Mutating an antibody Fv against a PIN domain protein

The target was a PIN domain-containing protein from Pseudomonadota: MLAVDTNVVVRIVANDDPEQSPRAVALFERERIFLTKTVLLETEWVLRFSYKLSRETVVCALRKVIGLQQVEVETIGVVAKALDWHEQGMDFADALHLAGSTKAIEFATFDEKLIKLAQRLQAKGIVAV

The starting Fv, with heavy (HC) and light (LC) chains each numbered sequentially, was: VH: QVQLQESGPGLVKPSQTLSLTCSFSGFSPSNKNVDFGWIRQPSGKGLEWLAHILSVGLKYYNPSLKSRLTISKDTSKNQVSLKITSVTAADTAVYFCAHSDFFRFDFDYWGQGTLVTVSS VL: DIQMTQSTSSLSASVGDRVTITCRASQSIYYGVNWYQQKPGKAVKLLIYYTNRLESGVPSRFSGSGSGTDYTLTISSLQQEDFATYFCQQSYSWPYTFGQGTKLEIK

A model of the two together, with the target as the first chain:
Amino acid sequence: MLAVDTNVVVRIVANDDPEQSPRAVALFERERIFLTKTVLLETEWVLRFSYKLSRETVVCALRKVIGLQQVEVETIGVVAKALDWHEQGMDFADALHLAGSTKAIEFATFDEKLIKLAQRLQAKGIVAV
Amino acid sequence: QVQLQESGPGLVKPSQTLSLTCSFSGFSPSNKNVDFGWIRQPSGKGLEWLAHILSVGLKYYNPSLKSRLTISKDTSKNQVSLKITSVTAADTAVYFCAHSDFFRFDFDYWGQGTLVTVSS
Amino acid sequence: DIQMTQSTSSLSASVGDRVTITCRASQSIYYGVNWYQQKPGKAVKLLIYYTNRLESGVPSRFSGSGSGTDYTLTISSLQQEDFATYFCQQSYSWPYTFGQGTKLEIK
Repeated sequence: MLAVDTNVVVRIVANDDPEQSPRAVALFERERIFLTKTVLLETEWVLRFSYKLSRETVVCALRKVIGLQQVEVETIGVVAKALDWHEQGMDFADALHLAGSTKAIEFATFDEKLIKLAQRLQAKGIVAV
Repeated sequence: QVQLQESGPGLVKPSQTLSLTCSFSGFSPSNKNVDFGWIRQPSGKGLEWLAHILSVGLKYYNPSLKSRLTISKDTSKNQVSLKITSVTAADTAVYFCAHSDFFRFDFDYWGQGTLVTVSS
Repeated sequence: DIQMTQSTSSLSASVGDRVTITCRASQSIYYGVNWYQQKPGKAVKLLIYYTNRLESGVPSRFSGSGSGTDYTLTISSLQQEDFATYFCQQSYSWPYTFGQGTKLEIK
């Protein structure tokens, strides 16, 4: 099993580099690939801001990548939940923090907009500081 | 407008290799993230996914048929091909090629299908 | 492998009816149920992707819902052109699998 960085994931998704994309493909064909939450978080940012993809398209792309046969994701249930919340308007970093707080009774934040959105989406255990 | 058209032999004898071709057109030059799949449907039965090739070149096969399947893409001819070796009567079906946007896990455009009969 | 089960193979309804077609996954899935329409002599058509997202050009009378293992396609007011076979498909886990289909017939 091989962990890969964000740039390897982006070469698969964007297919925009005639030298590096074939090398990323060869890697995916011979290895079982592990993706961390932080690589997925950085990938979301790169696709949104460097490739100017819409939130909808980025959520679709991340769902596609984590569903590839050779890919294993750190805590898939957390990532899937975070993608659902991100699609509905929550910042992806916030969504990963909230979904990843599985051992906590509550999640505390100063961000009142996050509190309102999390309550609307029924993300239990969020409180104001 | 995306267009897909399957082409196949119609009739194949048992033990032979079935070769299918899908011709495609109507893609924007900027749309580099297009995947293709093959699905089949035996008469009066459900749909069975066979193979998928991503725009980047990654290939995936139904594990129940994996050793018999080969998918390939020729972008210079705008064609995707599927080969199935050692066919039997169980391979008699309508064969569809389908388009998939890389960013999605669906088949948004399908060809009309081509019937292949395996008979002695 | 995740099996997708459409327990109803055939359903009779009249124009104007509200119709619900169900699909059950053999294990919990987090996303990725698609719905397709098949008519004889026509290309298969994508209706719904990612459980509840309407494909472009599909009438708004079609909707999808579900979570975990249970998913539905709803047609809010059945039209003559909606008589067809409907398939669910999961694309969450390899290999990708389809339900057996539900044929919607005129009552």

All structures and binding effects described here were computed, not measured.

Trial 1 made HC R104S and LC V33L. The arginine had rested on target C60 and hydrogen-bonded through its backbone to target K64; the valine had no steady target contact. Predicted engagement improved, and this became the reference, the design to build on and beat. Serine kept the backbone bond, which needs no particular side chain. The pose shifted, trading a few contacts for others, including a salt bridge from HC K59 to target E29 and a backbone bond from HC Y61 to target Q69. Removing the bulky arginine may have allowed this, though neither mutation was tested alone.

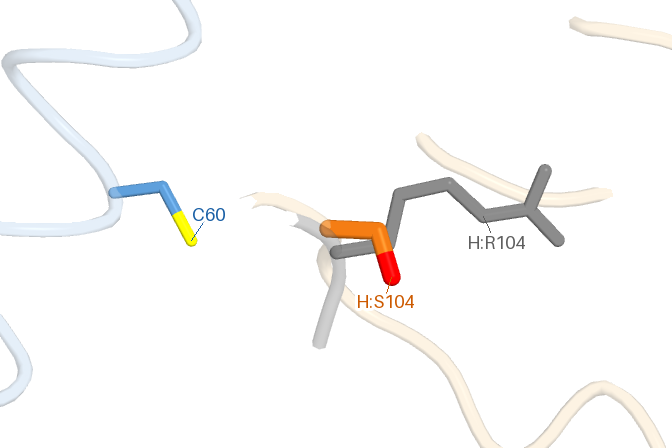
HC R104S beside target C60, with the old binder overlaid on the new pose, the old side chain gray, the new one orange and the target blue. The close-ups each come from a single predicted structure, whose polar contacts are dashed; the discussion ignores those that don't recur across predictions.

Trial 2 combined HC F103L and HC S104R. The phenylalanine had nestled against target V13, L53, T57 and A61, and the serine backbone had bonded to target K64. The predicted outcome was a steep decline in binding, with no reliable pose. Leucine probably underfilled that largely nonpolar patch, and restoring arginine may have added to the cost.

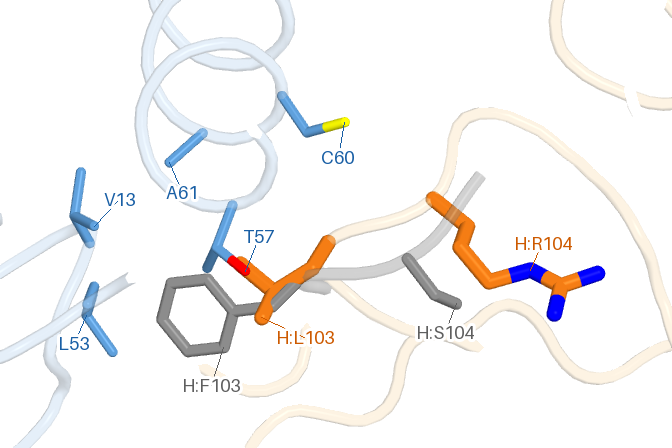
HC F103L and S104R with target V13, L53, T57, C60 and A61.

Trial 3 paired HC F102Q with LC W94D. The phenylalanine had touched target V13, A61 and K64, and the tryptophan target G67. The modelled complex was far less stable. Glutamine kept a backbone bond to target K64 and bonded to the target backbone at V13, while aspartate did so at G67 and Q69. These polar bonds apparently could not replace aromatic packing.

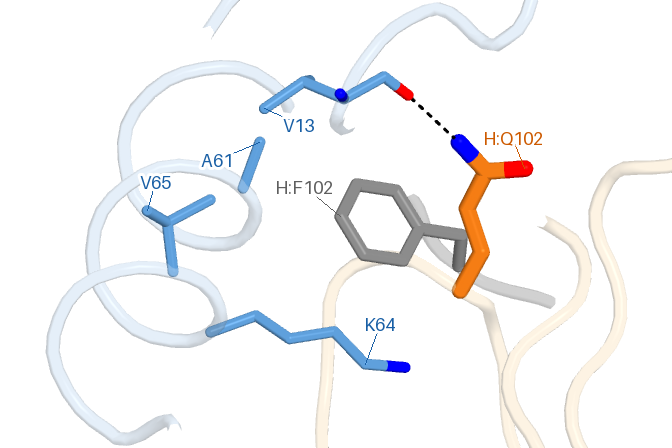
HC F102Q with target V13, A61, K64 and V65.

Trial 4 made HC F102Y, changing the ring against target V13, A61 and K64, and LC Y50F, whose tyrosine had touched target E56 and hydrogen-bonded to target E87. Predicted binding went down sharply. In a shifted pose, HC Y102 bonded to the backbone of target I12 and lay against target N15, abandoning the old contacts. LC F50 lacked the hydroxyl for target E87. Either the added hydroxyl or the missing one could have been responsible.

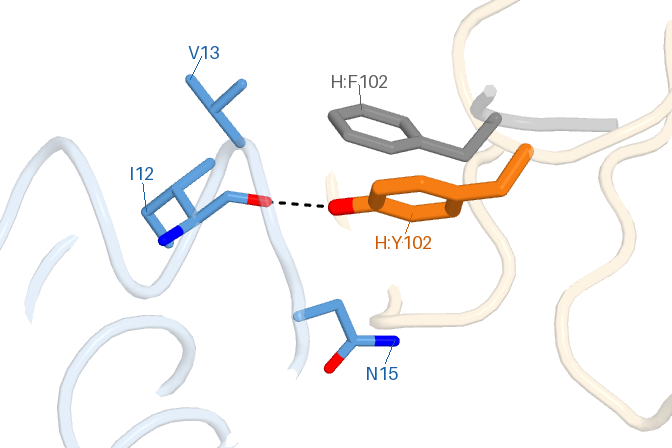
HC F102Y with target I12, V13 and N15, the old binder overlaid on the new pose.

Trial 5 brought HC V56G, HC L58V and LC Y30V. The original valine had touched target N15 and V25, the leucine target I12, V25, F28 and L68, and the tyrosine target D84 and Q88. This made for a far worse predicted binder, which could not be placed with confidence. Trimming two neighbouring CDR-H2 side chains likely removed too much hydrophobic contact.

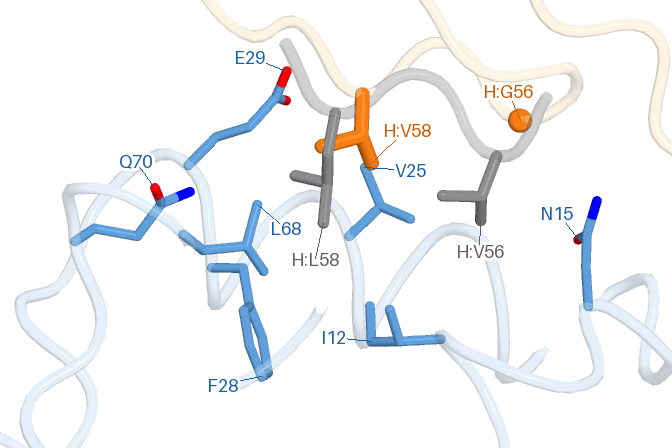
HC L58V and V56G overlaid on the earlier pose, near target I12, N15, V25, F28 and L68.

Trial 6 tested HC L58N and LC Y92D. The leucine had covered the patch around target F28, while the tyrosine had lain against target R63 and D84, hydrogen-bonding to the latter. The interface was predicted to become much weaker, and no dependable pose emerged. Asparagine plausibly suited the greasy patch poorly, and aspartate may have been repelled by target D84.

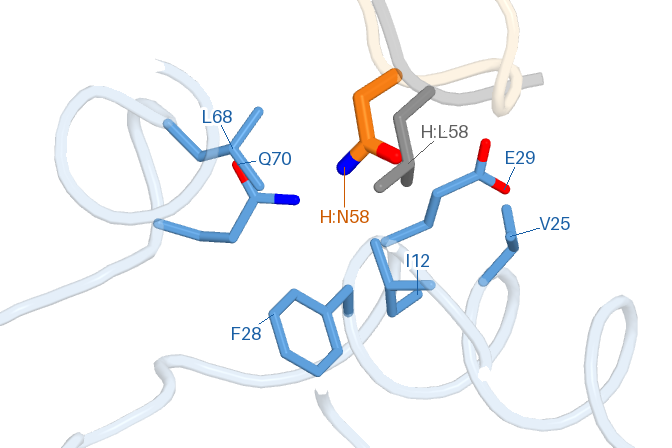
HC L58N with target I12, V25, F28 and L68.

Trial 7 combined HC F36Y, LC Y92G and LC W94E. The phenylalanine had no lasting target contact, the tyrosine had met target R63 and D84, and the tryptophan target G67. Computed engagement was reduced. Glycine only grazed target G67, and glutamate bonded to the backbone of target Q69. CDR-H2 gained some contacts but lost those acquired in trial 1. Losing two LC aromatics may have unsettled the wider interface.

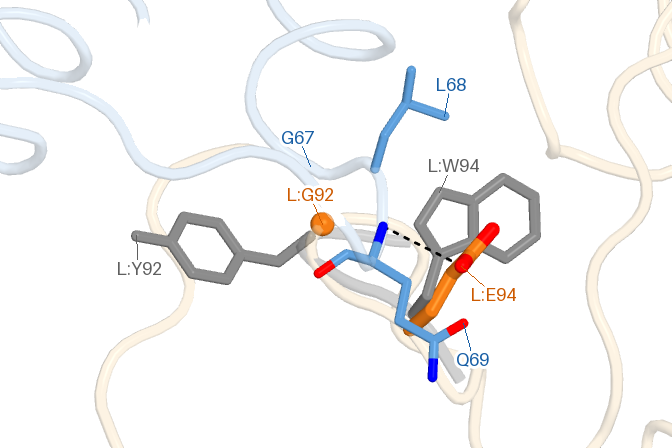
LC W94E and Y92G with target G67, L68 and Q69, the old binder overlaid on the new pose.

Trial 8 made HC S55G, LC Y30K and LC R53H. The serine had brushed target N15, the tyrosine had bonded to target D84 and touched Q88, and the arginine had formed a salt bridge with target E56. The result was a large decline in predicted binding. Glycine still brushed target N15, lysine touched target D84 without forming a salt bridge, and histidine made no steady contact. The lost charge pair was a plausible contributor.

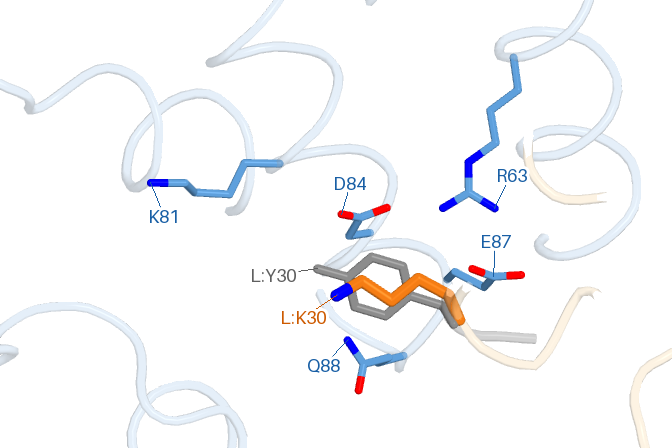
LC Y30K with target R63, K81, D84, E87 and Q88.

Trial 9 paired HC V56S, at the contact with target N15 and V25, with HC F103N, at the patch around target L53 and A61. The complex was predicted to be much less stable, and its pose was uncertain. Both mutations put small polar groups against mostly nonpolar surface, probably sacrificing hydrophobic burial.

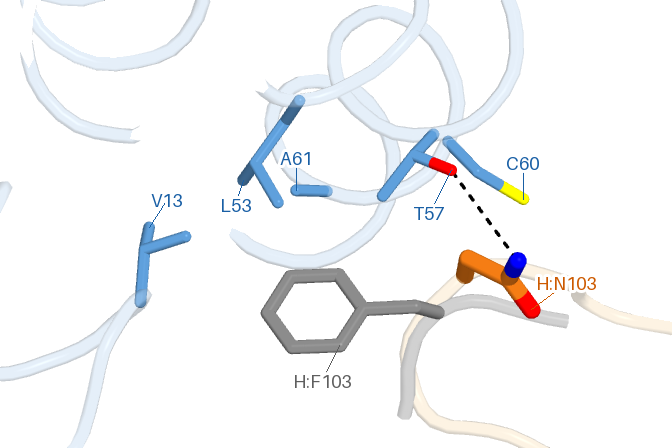
HC F103N with target V13, L53, T57, C60 and A61.

Trial 10 tested HC Y60F and HC Y61L. The first tyrosine had touched target L68 and bonded to the backbone of target K64; the second had used its own backbone to bond to target Q69. Predicted binding stayed about level, and the reference was kept. Phenylalanine retained the packing and leucine the backbone bond, although the salt bridge to target E29 disappeared. Neither hydroxyl seemed essential.

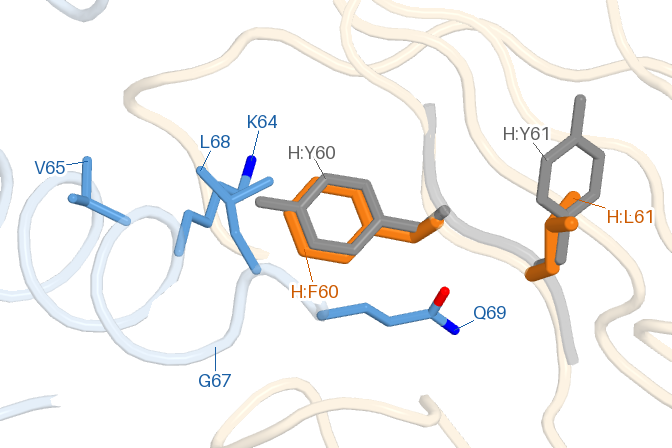
HC Y60F and Y61L with target K64, G67, L68 and Q69.

Trial 11 combined HC L58N and LC R53S, replacing the leucine on target I12, V25, F28 and L68 and the arginine paired with target E56. The computed binder was far worse and had no trustworthy pose. Every replacement of HC L58 had accompanied such a result, suggesting a hydrophobic anchor, though it was never mutated alone.

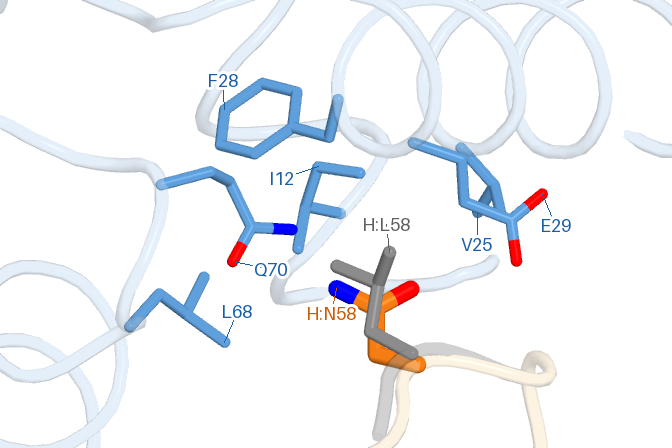
HC L58N overlaid on the earlier pose, near target I12, V25, F28 and L68.

Trial 12 brought HC F105P, LC Y30S and LC Y31N. The phenylalanine had touched target C60, LC Y30 target D84 and Q88, and LC Y31 target E87. The modelled interface became stronger, and this design became the reference. Proline still met target C60, serine hydrogen-bonded to target E87, and asparagine had no steady contact. Proline may have stiffened CDR-H3, or smaller polar residues may have fitted the acidic helix better; their effects could not be separated.

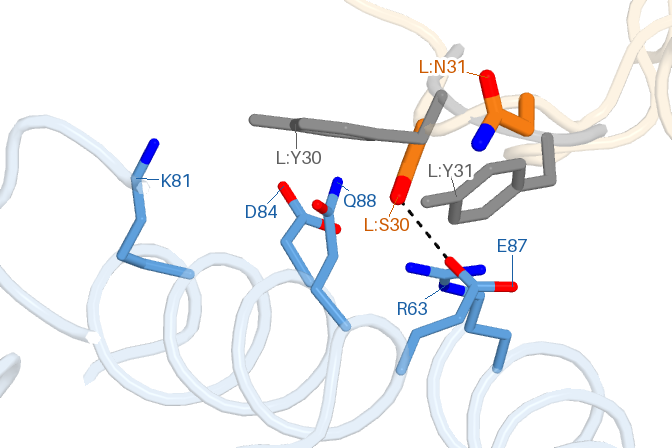
LC Y30S and Y31N with target R63, K81, D84, E87 and Q88.

Trial 13 made HC V56I and HC G57E. The valine had lain against target N15 and V25, and the glycine had just reached target E29. Predicted engagement fell below the reference. Isoleucine added contact with target I12, while glutamate stayed at the edge of target E29. Like charges, or the loss of glycine's backbone freedom, may have outweighed the extra packing.

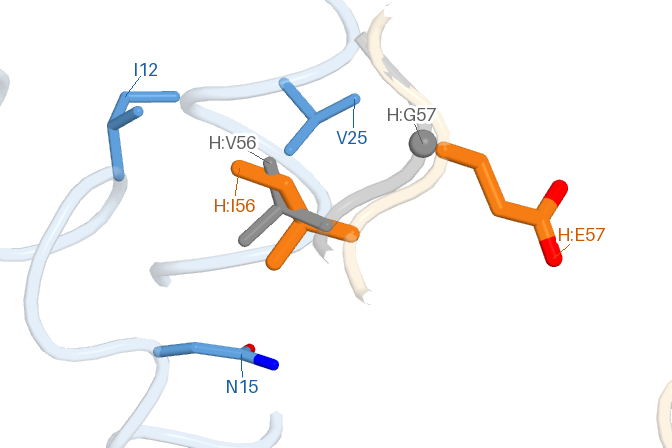
HC V56I and G57E with target I12, N15 and V25.

Trial 14 combined HC S104I, LC Y50H and LC Y96A. The serine backbone had bonded to target K64, LC Y50 had bonded to target E87, and LC Y96 had grazed target K64. Computed binding declined heavily, leaving no reliable pose to inspect. Branched isoleucine may have crowded CDR-H3, or replacing the tyrosines may have removed support around it.

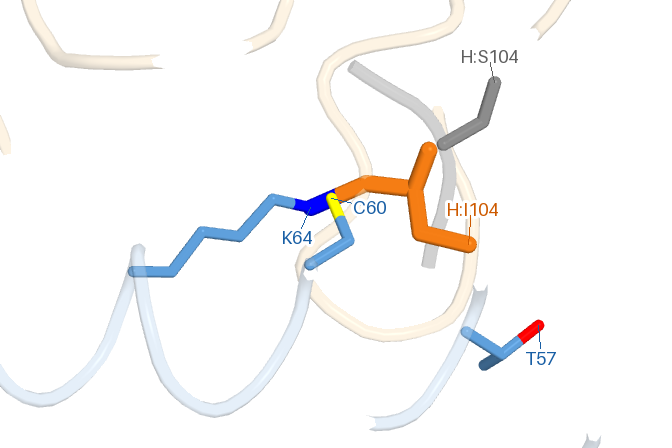
HC S104I with target T57, C60 and K64.

Trial 15 paired HC L54H with LC Y92W. The leucine had lightly touched target L68, and the tyrosine had met target R63 and bonded to target D84. The predicted complex was far less stable. Tryptophan added contact with target L83 but lost the hydrogen bond, and histidine had no steady contact. HC V56 also left target N15 and HC L58 left target F28, suggesting a disturbed CDR-H2.

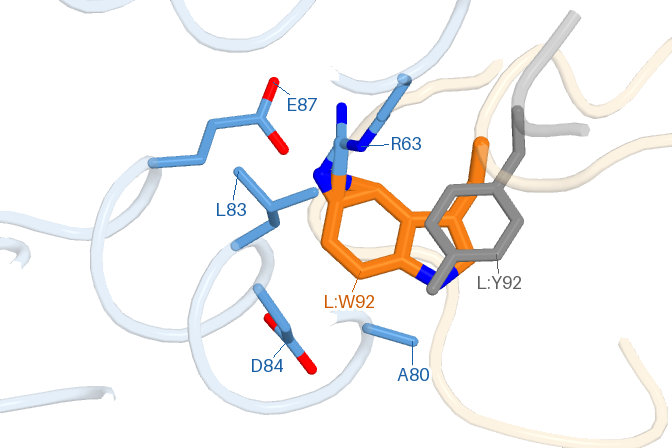
LC Y92W with target R63, A80, L83, D84 and E87.

Trial 16 tested HC F36Y, at a position without steady target contact, and HC F102L, at the ring on target V13, A61 and K64. Expected binding dropped a long way. Tyrosine gained no contact, and leucine kept the backbone bond to target K64 but packed only against target V13. Together with the glutamine and tyrosine variants, this suggested a site fitted to phenylalanine, though each carried a second mutation.

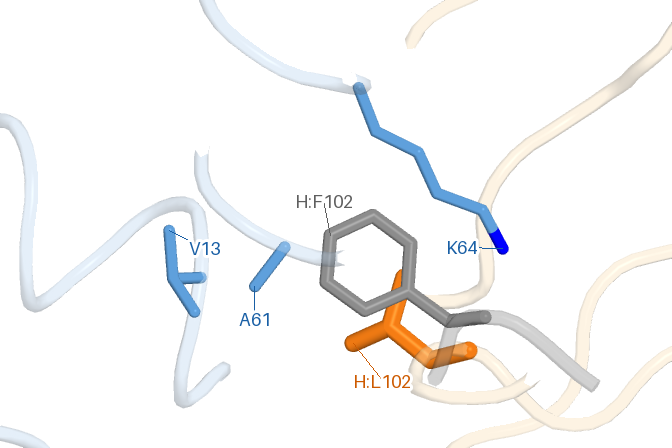
HC F102L with target V13, A61 and K64.

Trial 17 made HC Y60H, HC S100I and HC F103W. The tyrosine had touched target G67 and L68, the serine had skimmed target K64, and the phenylalanine had covered target V13, L53, T57 and A61. This gave a worse predicted binder. Tryptophan and isoleucine kept the same partners, histidine touched target L68 and Q69, and HC L58 lost target L68. These modest changes did not clearly explain the decline.

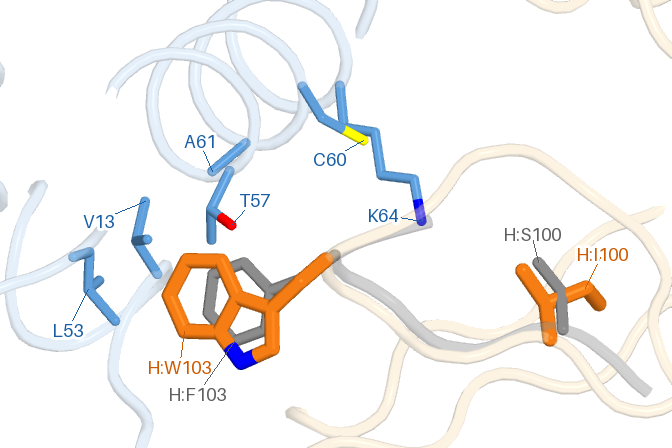
HC F103W and S100I with target V13, L53, T57, A61 and K64.

The best design came from trial 12 and carried HC R104S and F105P with LC Y30S, Y31N and V33L. It had a confidently modelled interface and was predicted to bind far better than the start: VH: QVQLQESGPGLVKPSQTLSLTCSFSGFSPSNKNVDFGWIRQPSGKGLEWLAHILSVGLKYYNPSLKSRLTISKDTSKNQVSLKITSVTAADTAVYFCAHSDFFSPDFDYWGQGTLVTVSS VL: DIQMTQSTSSLSASVGDRVTITCRASQSISNGLNWYQQKPGKAVKLLIYYTNRLESGVPSRFSGSGSGTDYTLTISSLQQEDFATYFCQQSYSWPYTFGQGTKLEIK

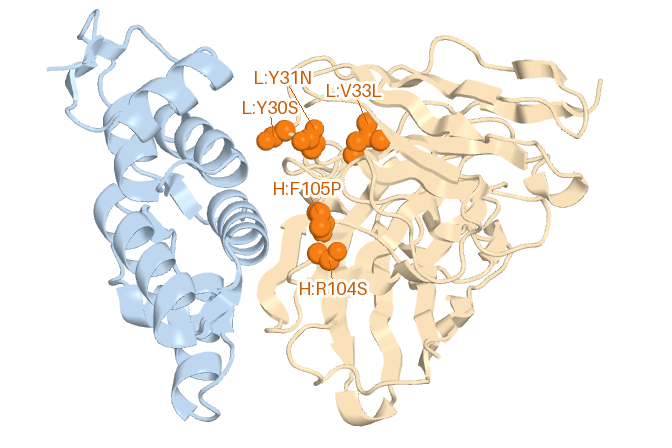
The final complex, with the target pale blue, the binder pale orange and side chains that differ from the start as orange spheres.

Overall, the predictions favored a hydrophobic core: phenylalanines at HC 102 and 103 over target V13, L53, T57 and A61, and HC V56 and L58 on the patch formed by target I12, V25, F28 and L68. Target K64 was held by a salt bridge from HC D35 and by the backbones of HC 101, 102 and 104. Around the rim, they favored tyrosines at LC 50 and 92 for hydrogen bonds to target E87 and D84, along with small polar residues at LC 30 and 31, serine at HC 104 and proline at HC 105.

They disfavored shrinking the core side chains or making them polar, replacing LC R53 or W94, and placing acids beside target E29 or D84. Because mutations always came in groups, these preferences for individual positions remained inferences.